The target was a bacterial protein of the 4-oxalocrotonate tautomerase family.

Target sequence: MPLIQIKGISGVLNSEKKKELIEKVTDAVVSVEGEGLRPVTWVLLEEIPFGNWAVGGKPVTKDCVNKMIADPAAACSS

Starting antibody Fv, with heavy (H:) and light (L:) chains each numbered sequentially: VH: QVQLQQSGAELMKPGASVKISCKSTGYTFTDYYMEWIKQRPGHGLEWIGEIHIKRGRTNYNEKFKGKATFTADTSSNTAYMQLSSLTFEDSAVYYCARQAYNPTLDGMDYWGQGTSVTVSS VL: DIVMTQSPSSLSASLGGRVTITCKASQDVFIYLGWYQHRPGKGPRLLIHYISNLAPGIPSRFSGGGSGRDYSFNISNLEPEDIATYYCLQNDEGGTFGGGTKLEIK

Computed backbone of the complex, before any changes:
Amino acid sequence: MPLIQIKGISGVLNSEKKKELIEKVTDAVVSVEGEGLRPVTWVLLEEIPFGNWAVGGKPVTKDCVNKMIADPAAACSS
Amino acid sequence: QVQLQQSGAELMKPGASVKISCKSTGYTFTDYYMEWIKQRPGHGLEWIGEIHIKRGRTNYNEKFKGKATFTADTSSNTAYMQLSSLTFEDSAVYYCARQAYNPTLDGMDYWGQGTSVTVSS
Amino acid sequence: DIVMTQSPSSLSASLGGRVTITCKASQDVFIYLGWYQHRPGKGPRLLIHYISNLAPGIPSRFSGGGSGRDYSFNISNLEPEDIATYYCLQNDEGGTFGGGTKLEIK
Repeated sequence: MPLIQIKGISGVLNSEKKKELIEKVTDAVVSVEGEGLRPVTWVLLEEIPFGNWAVGGKPVTKDCVNKMIADPAAACSS
Repeated sequence: QVQLQQSGAELMKPGASVKISCKSTGYTFTDYYMEWIKQRPGHGLEWIGEIHIKRGRTNYNEKFKGKATFTADTSSNTAYMQLSSLTFEDSAVYYCARQAYNPTLDGMDYWGQGTSVTVSS
Repeated sequence: DIVMTQSPSSLSASLGGRVTITCKASQDVFIYLGWYQHRPGKGPRLLIHYISNLAPGIPSRFSGGGSGRDYSFNISNLEPEDIATYYCLQNDEGGTFGGGTKLEIK
């Protein structure tokens, strides 16, 4: 009975991307463990508000994440 | 080159059903969602809903639940929208558009030419 | 349901001029805000996604910005082919178009 927990920042994934992530993670797990485990494979996506997700004591900001998504070469936590 | 080719104009009676097709060429059909959009004469664009082509998952605007039904045929690279119980309010131009929801391009980048549906008695 | 309030509903401007169109969302849609052009007799066209990213082939005289609930769209150096109706679209939860802005030149 596999359990996969995914912690993310609230708002970063839109509604359809969250569904896609859950489906793809489930697919990856059952592709190794067997399709018969699909009904008992649990994926929990937990979202943490901006301000409560921090690296080195510095909260990750919306502007930083927006830049990283929009421009893959952008960095904001380095 | 990416192309979405929609079926031709339809003249329908109230109460009938119509099925609009959207044939895709020039890309991997199953890698995208298909979006459906309505525009009544003198009105703006209105999102009807979408279908995840690979998985068959649909997401309808609440206003169109029970009105619109999406299907797809991966063997012919064609998406369909059926409109049921037609009324005069269903008279509009209907567009299909593809959507990837991917990190580099998250929008409806290619659109069909539109299909005019006219409902009259 | 997310409501998109677009303003103005119409505007008129001169060739070579600049216009600004705004959209206000009923809730924060994060980055999931795009701008579309609909010319008469043609299908709609994507101009901007992720608030400010130009779609491929779109000239830099189109620009977008904003955050939270307040978004803006600008066209500089207006050309005759810019005569169209412009729409914002949120795609955070389903999809919602703004009411549209009809642009006339002169």

All structures and binding outcomes here were computed, and none was checked by experiment.

We began in CDR-L1, with L:Y32->D. The tyrosine hydrogen-bonded to the backbone of the target's V12 and N14 and lay against L13, N14 and K17. The substitution was predicted to impair binding. Aspartate only grazed N14, probably because it was too short to fill the ring's place along this target loop.

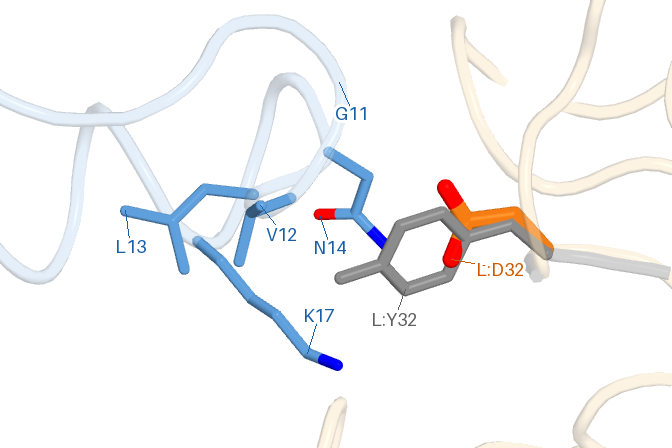
L:Y32->D beside target V12, L13, N14 and K17, with the old side chain gray, the new one orange and the target's residues blue. The close-ups each come from a single predicted structure, whose polar contacts are dashed; a bond that most other predictions lack is treated as absent in the text.

Next came L:E93->G, in CDR-L3, where the glutamate just brushed the target's S15. The predicted effect was negative. Glycine was equally peripheral, so the contacts did not explain the loss, though a floppier loop may have contributed.

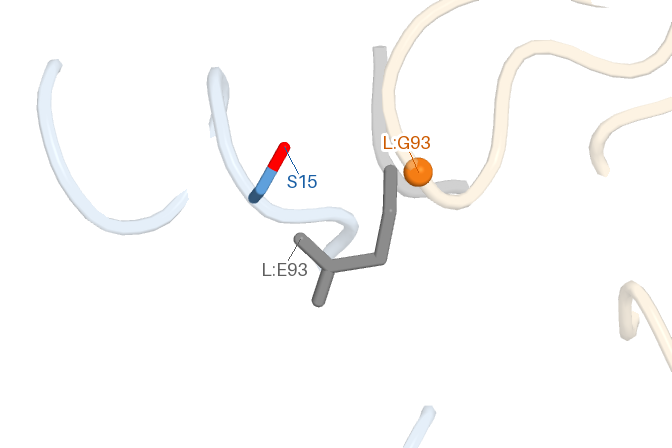
L:E93->G near target S15.

L:E93->P put proline in place of that same glutamate at the edge of S15. It was expected to hurt binding. Proline also hardly met the target, but neighboring L:D92 lost its backbone hydrogen bond to S15, while gaining contact with N14. The rigid ring may have distorted the loop.

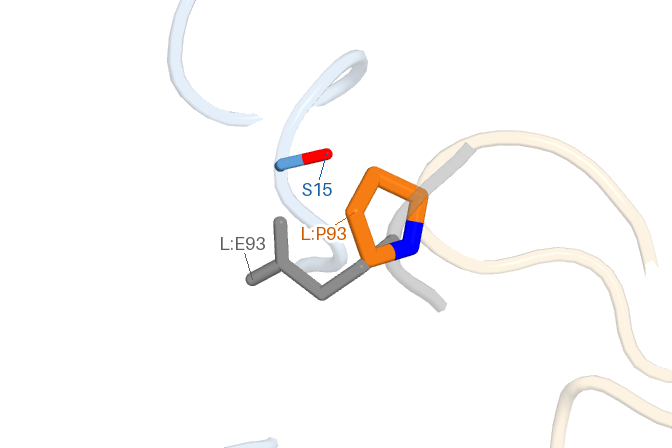
L:E93->P beside target S15.

In CDR-L2, L:N53->L replaced an asparagine that rested on the target's A70 and hydrogen-bonded to its backbone. This was predicted to be harmless, but offered no gain. Leucine kept the packing without the hydrogen bond, suggesting that the bond was dispensable. The starting design remained the running best.

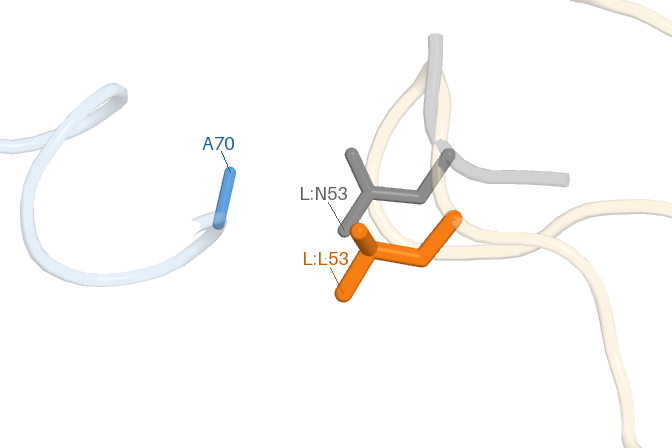
L:N53->L next to target A70.

Back in CDR-L1, L:F30->Y added a hydroxyl to a ring that touched the target's G11, V12, F50, K62, V65, N66 and I69. The mutant was predicted to improve binding, and it became the running best. Tyrosine kept G11, F50 and K62, reached S10 and gave up the rest. No new hydrogen bond appeared, but a ring with a polar tip may have sat more comfortably near the serine and lysine.

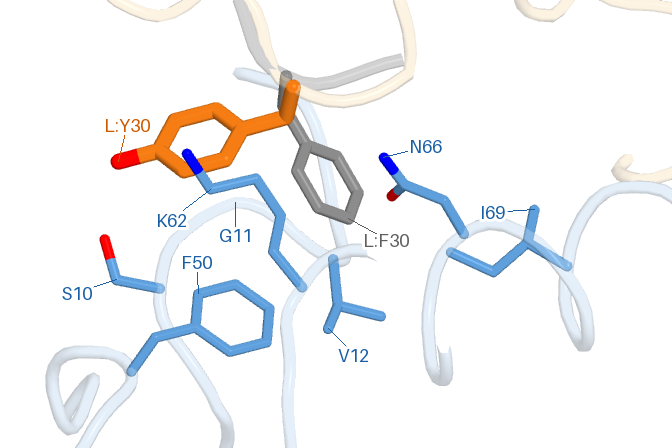
L:F30->Y among target S10, G11, V12, F50, K62, N66 and I69.

On that background, H:Y101->F removed a hydroxyl in CDR-H3. This tyrosine had touched the target's N14, E16 and K17 at the start, but had no consistent contact in the current model. Predicted binding was essentially unchanged, and tyrosine stayed. Phenylalanine leaned on K17, and H:R55 gained a salt bridge to E20. The hydroxyl apparently mattered little.

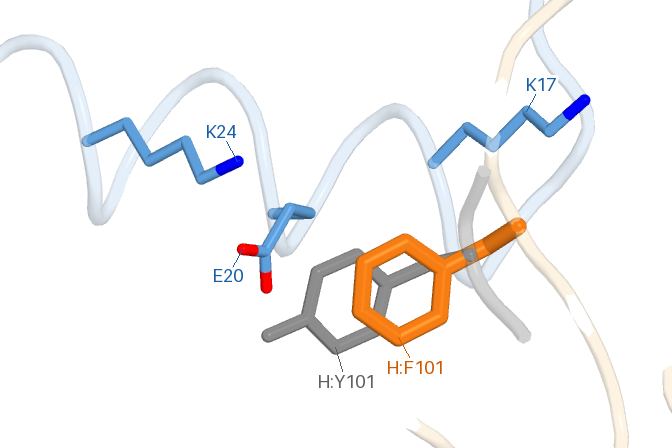
H:Y101->F with target K17, E20 and K24.

L:Y30->P replaced the newly installed ring, which lay against the target's S10, G11, F50 and K62. It was predicted to be very harmful. Proline reached only G11, while L:I31 shifted from I69 toward V12 and K62, and L:N53 lost its bond to A70. Losing the ring and constraining the backbone probably both took a toll.

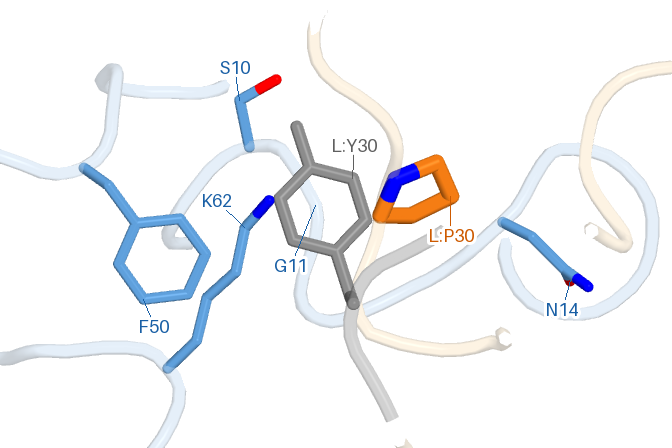
L:Y30->P with target S10, G11, N14, F50 and K62.

Turning to CDR-H2, H:R55->Q changed an arginine that formed salt bridges with E23 and D27 on a target helix. The predicted effect was strongly negative. Glutamine still touched E23, but could form no salt bridge, and the hydrogen bonds from H:N59 to E16 and from L:Y50 to K17 also disappeared. This acidic patch seemed to need a long, positive side chain.

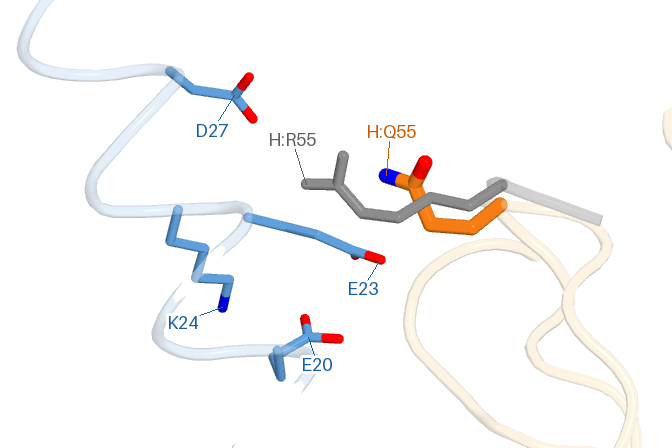
H:R55->Q facing target E20, E23, K24 and D27.

The double mutant L:Y30->D/L:I51->Y altered both the ring beside the target's S10, G11, F50 and K62 and a CDR-L2 isoleucine that only skimmed N66. The pair was expected to hurt binding. L:D30 kept G11 and formed a salt bridge with K62, while L:Y51 hydrogen-bonded to D63 and rested on N66. These gains perhaps failed to offset the lost aromatic packing and the loss of H:N59's bond to E16, but neither substitution could be blamed individually.

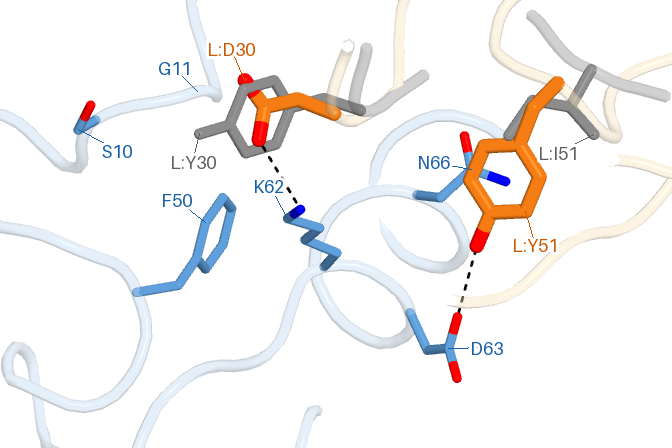
L:Y30->D/L:I51->Y with target S10, G11, F50, K62, D63 and N66.

In CDR-H1, H:Y33->H exchanged a tyrosine that both pressed against the target's E16 and hydrogen-bonded to it. This was predicted to be helpful, so it joined L:Y30 in the running best. Histidine kept the hydrogen bond without the packing. A smaller polar ring may have better suited a glutamate already surrounded by H:E50, H:R57 and H:N59, although the contacts alone did not explain the gain.

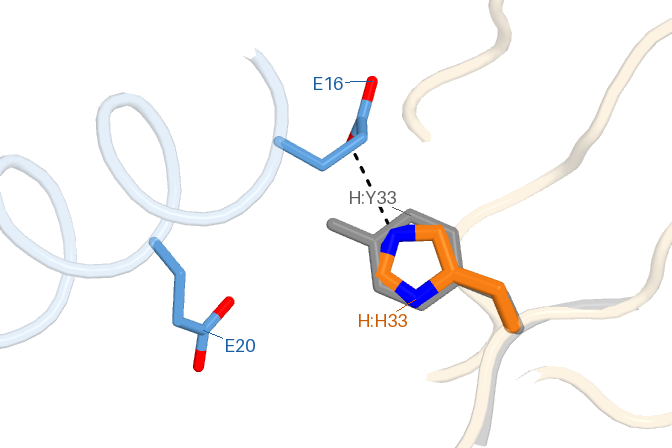
H:Y33->H near target E16 and E20.

H:Y101->D/L:Y32->M then replaced a tyrosine on each chain. H:Y101 now lay against the target's E16 and K17, while L:Y32 covered V12, L13, N14 and K17 and made its backbone hydrogen bonds. The combination was predicted to impair binding severely. Aspartate found no lasting contact. Methionine still touched V12, L13 and N14, but lost K17 and the hydrogen bonds, and L:Y30 slipped off S10, F50 and K62. Either substitution, or both, could have been responsible.

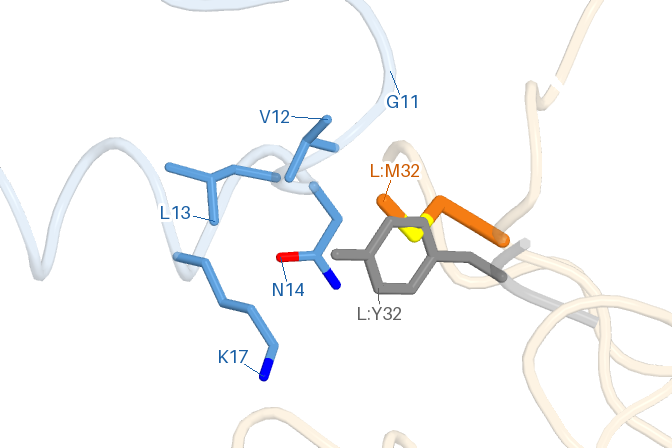
L:Y32->M beside target V12, L13, N14 and K17.

H:Y101->R placed a positive charge where the ring met the target's E16 and K17. The predicted effect was negative. Arginine made a salt bridge with E20 but gave up the packing. Since phenylalanine had been tolerated, an aromatic ring here was probably worth more than the added ion pair.

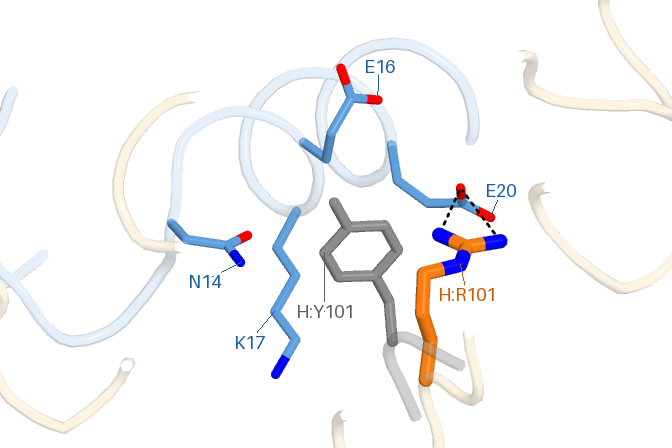
H:Y101->R with target N14, E16, K17 and E20.

L:E93->D shortened the glutamate at the fringe of the target's S15. Binding was predicted to stay about the same, and the substitution was not kept. Aspartate was just as marginal a contact. Considering glycine and proline as well, this position may have needed its negative charge, or simply an ordinary backbone.

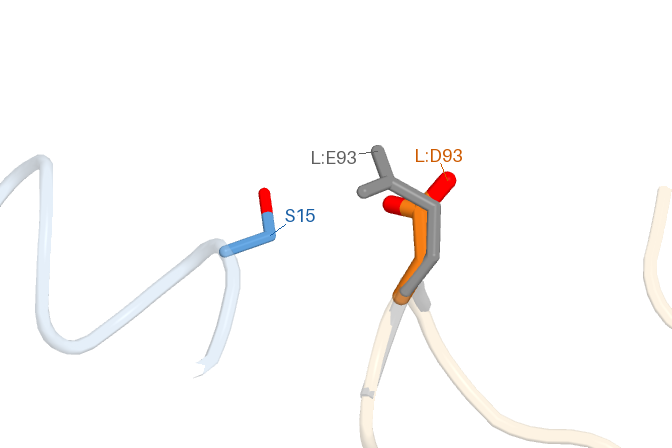
L:E93->D near target S15.

Also in CDR-L3, L:N91->D/L:D92->Y changed neighbors whose backbones hydrogen-bonded to the target's N14 and S15, respectively. Together they were predicted to improve binding, and both entered the running best. The backbone bonds survived, L:Y92 added packing against G11 and N14, and L:Y50 gained contact with A70. Fuller coverage of the target loop was a plausible reason, but the credit belonged to the pair, as neither was tried alone.

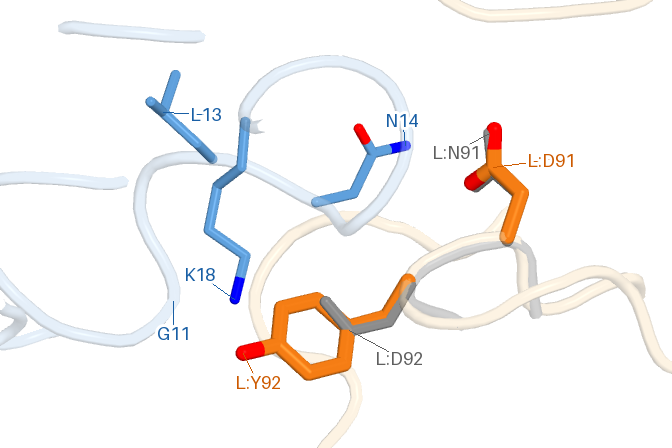
L:N91->D/L:D92->Y with target G11, L13, N14 and K18.

H:R55->Q/L:Y32->L changed the arginine paired with the target's E23 and D27 and the tyrosine spanning V12 to N14, which now also hydrogen-bonded to K17. This mutant was expected to hurt binding badly. Glutamine scarcely reached E23, leucine touched only N14, and H:H33 lost its bond to E16. Because H:R55->Q had already been very damaging by itself in the predictions, leucine's share was unclear.

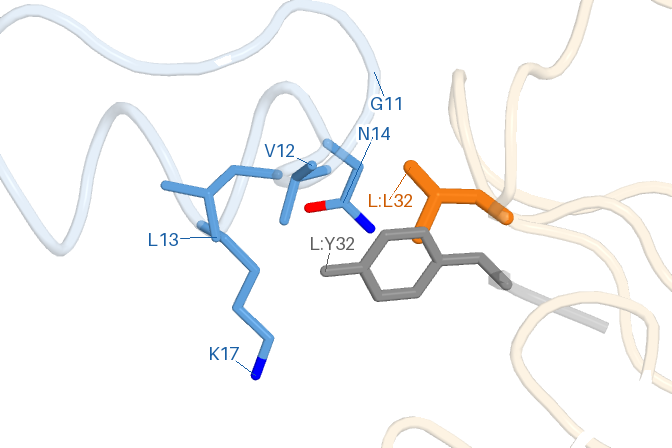
L:Y32->L beside target V12, L13, N14 and K17.

The best design overall therefore carried L:F30->Y, H:Y33->H and L:N91->D/L:D92->Y. It was predicted to bind far better than the start, with a confidently modelled interface.

Final sequence: VH: QVQLQQSGAELMKPGASVKISCKSTGYTFTDYHMEWIKQRPGHGLEWIGEIHIKRGRTNYNEKFKGKATFTADTSSNTAYMQLSSLTFEDSAVYYCARQAYNPTLDGMDYWGQGTSVTVSS VL: DIVMTQSPSSLSASLGGRVTITCKASQDVYIYLGWYQHRPGKGPRLLIHYISNLAPGIPSRFSGGGSGRDYSFNISNLEPEDIATYYCLQDYEGGTFGGGTKLEIK

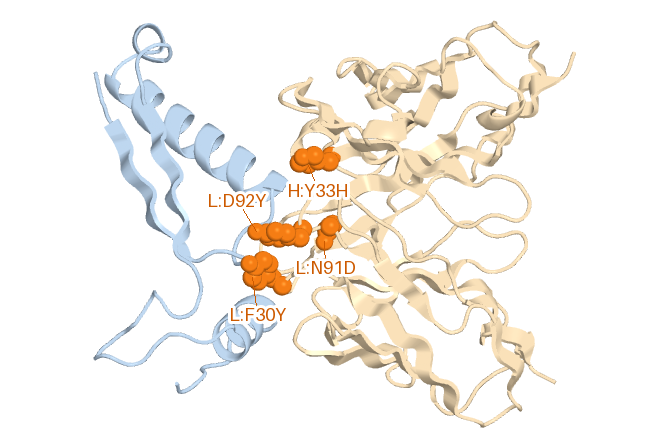
The whole final complex, with the target pale blue, the binder pale orange and side chains differing from the start as orange spheres.

So what did this target want? Along its loop from S10 to N14, the predictions favored aromatic side chains: tyrosine at L:30, also reaching F50 and K62, and tyrosine at L:32, combining packing with hydrogen bonds to the backbone. They also favored L:Y92 together with L:D91, with the backbone bonds to N14 and S15 intact.

On the adjoining helix, they favored arginine at H:55 for E23 and D27, histidine at H:33 for E16, and an aromatic ring at H:101 beside K17. H:R57, paired with E16 and E23, was part of every design but was never varied. L:53 tolerated leucine, and L:93 accepted either acidic residue.

The changes to avoid, by these predictions, were neutralizing H:R55, putting proline at L:30 or L:93 or glycine at L:93, and trading the rings at L:30, L:32 or H:101 for non-aromatic side chains, even when a new salt bridge came in return.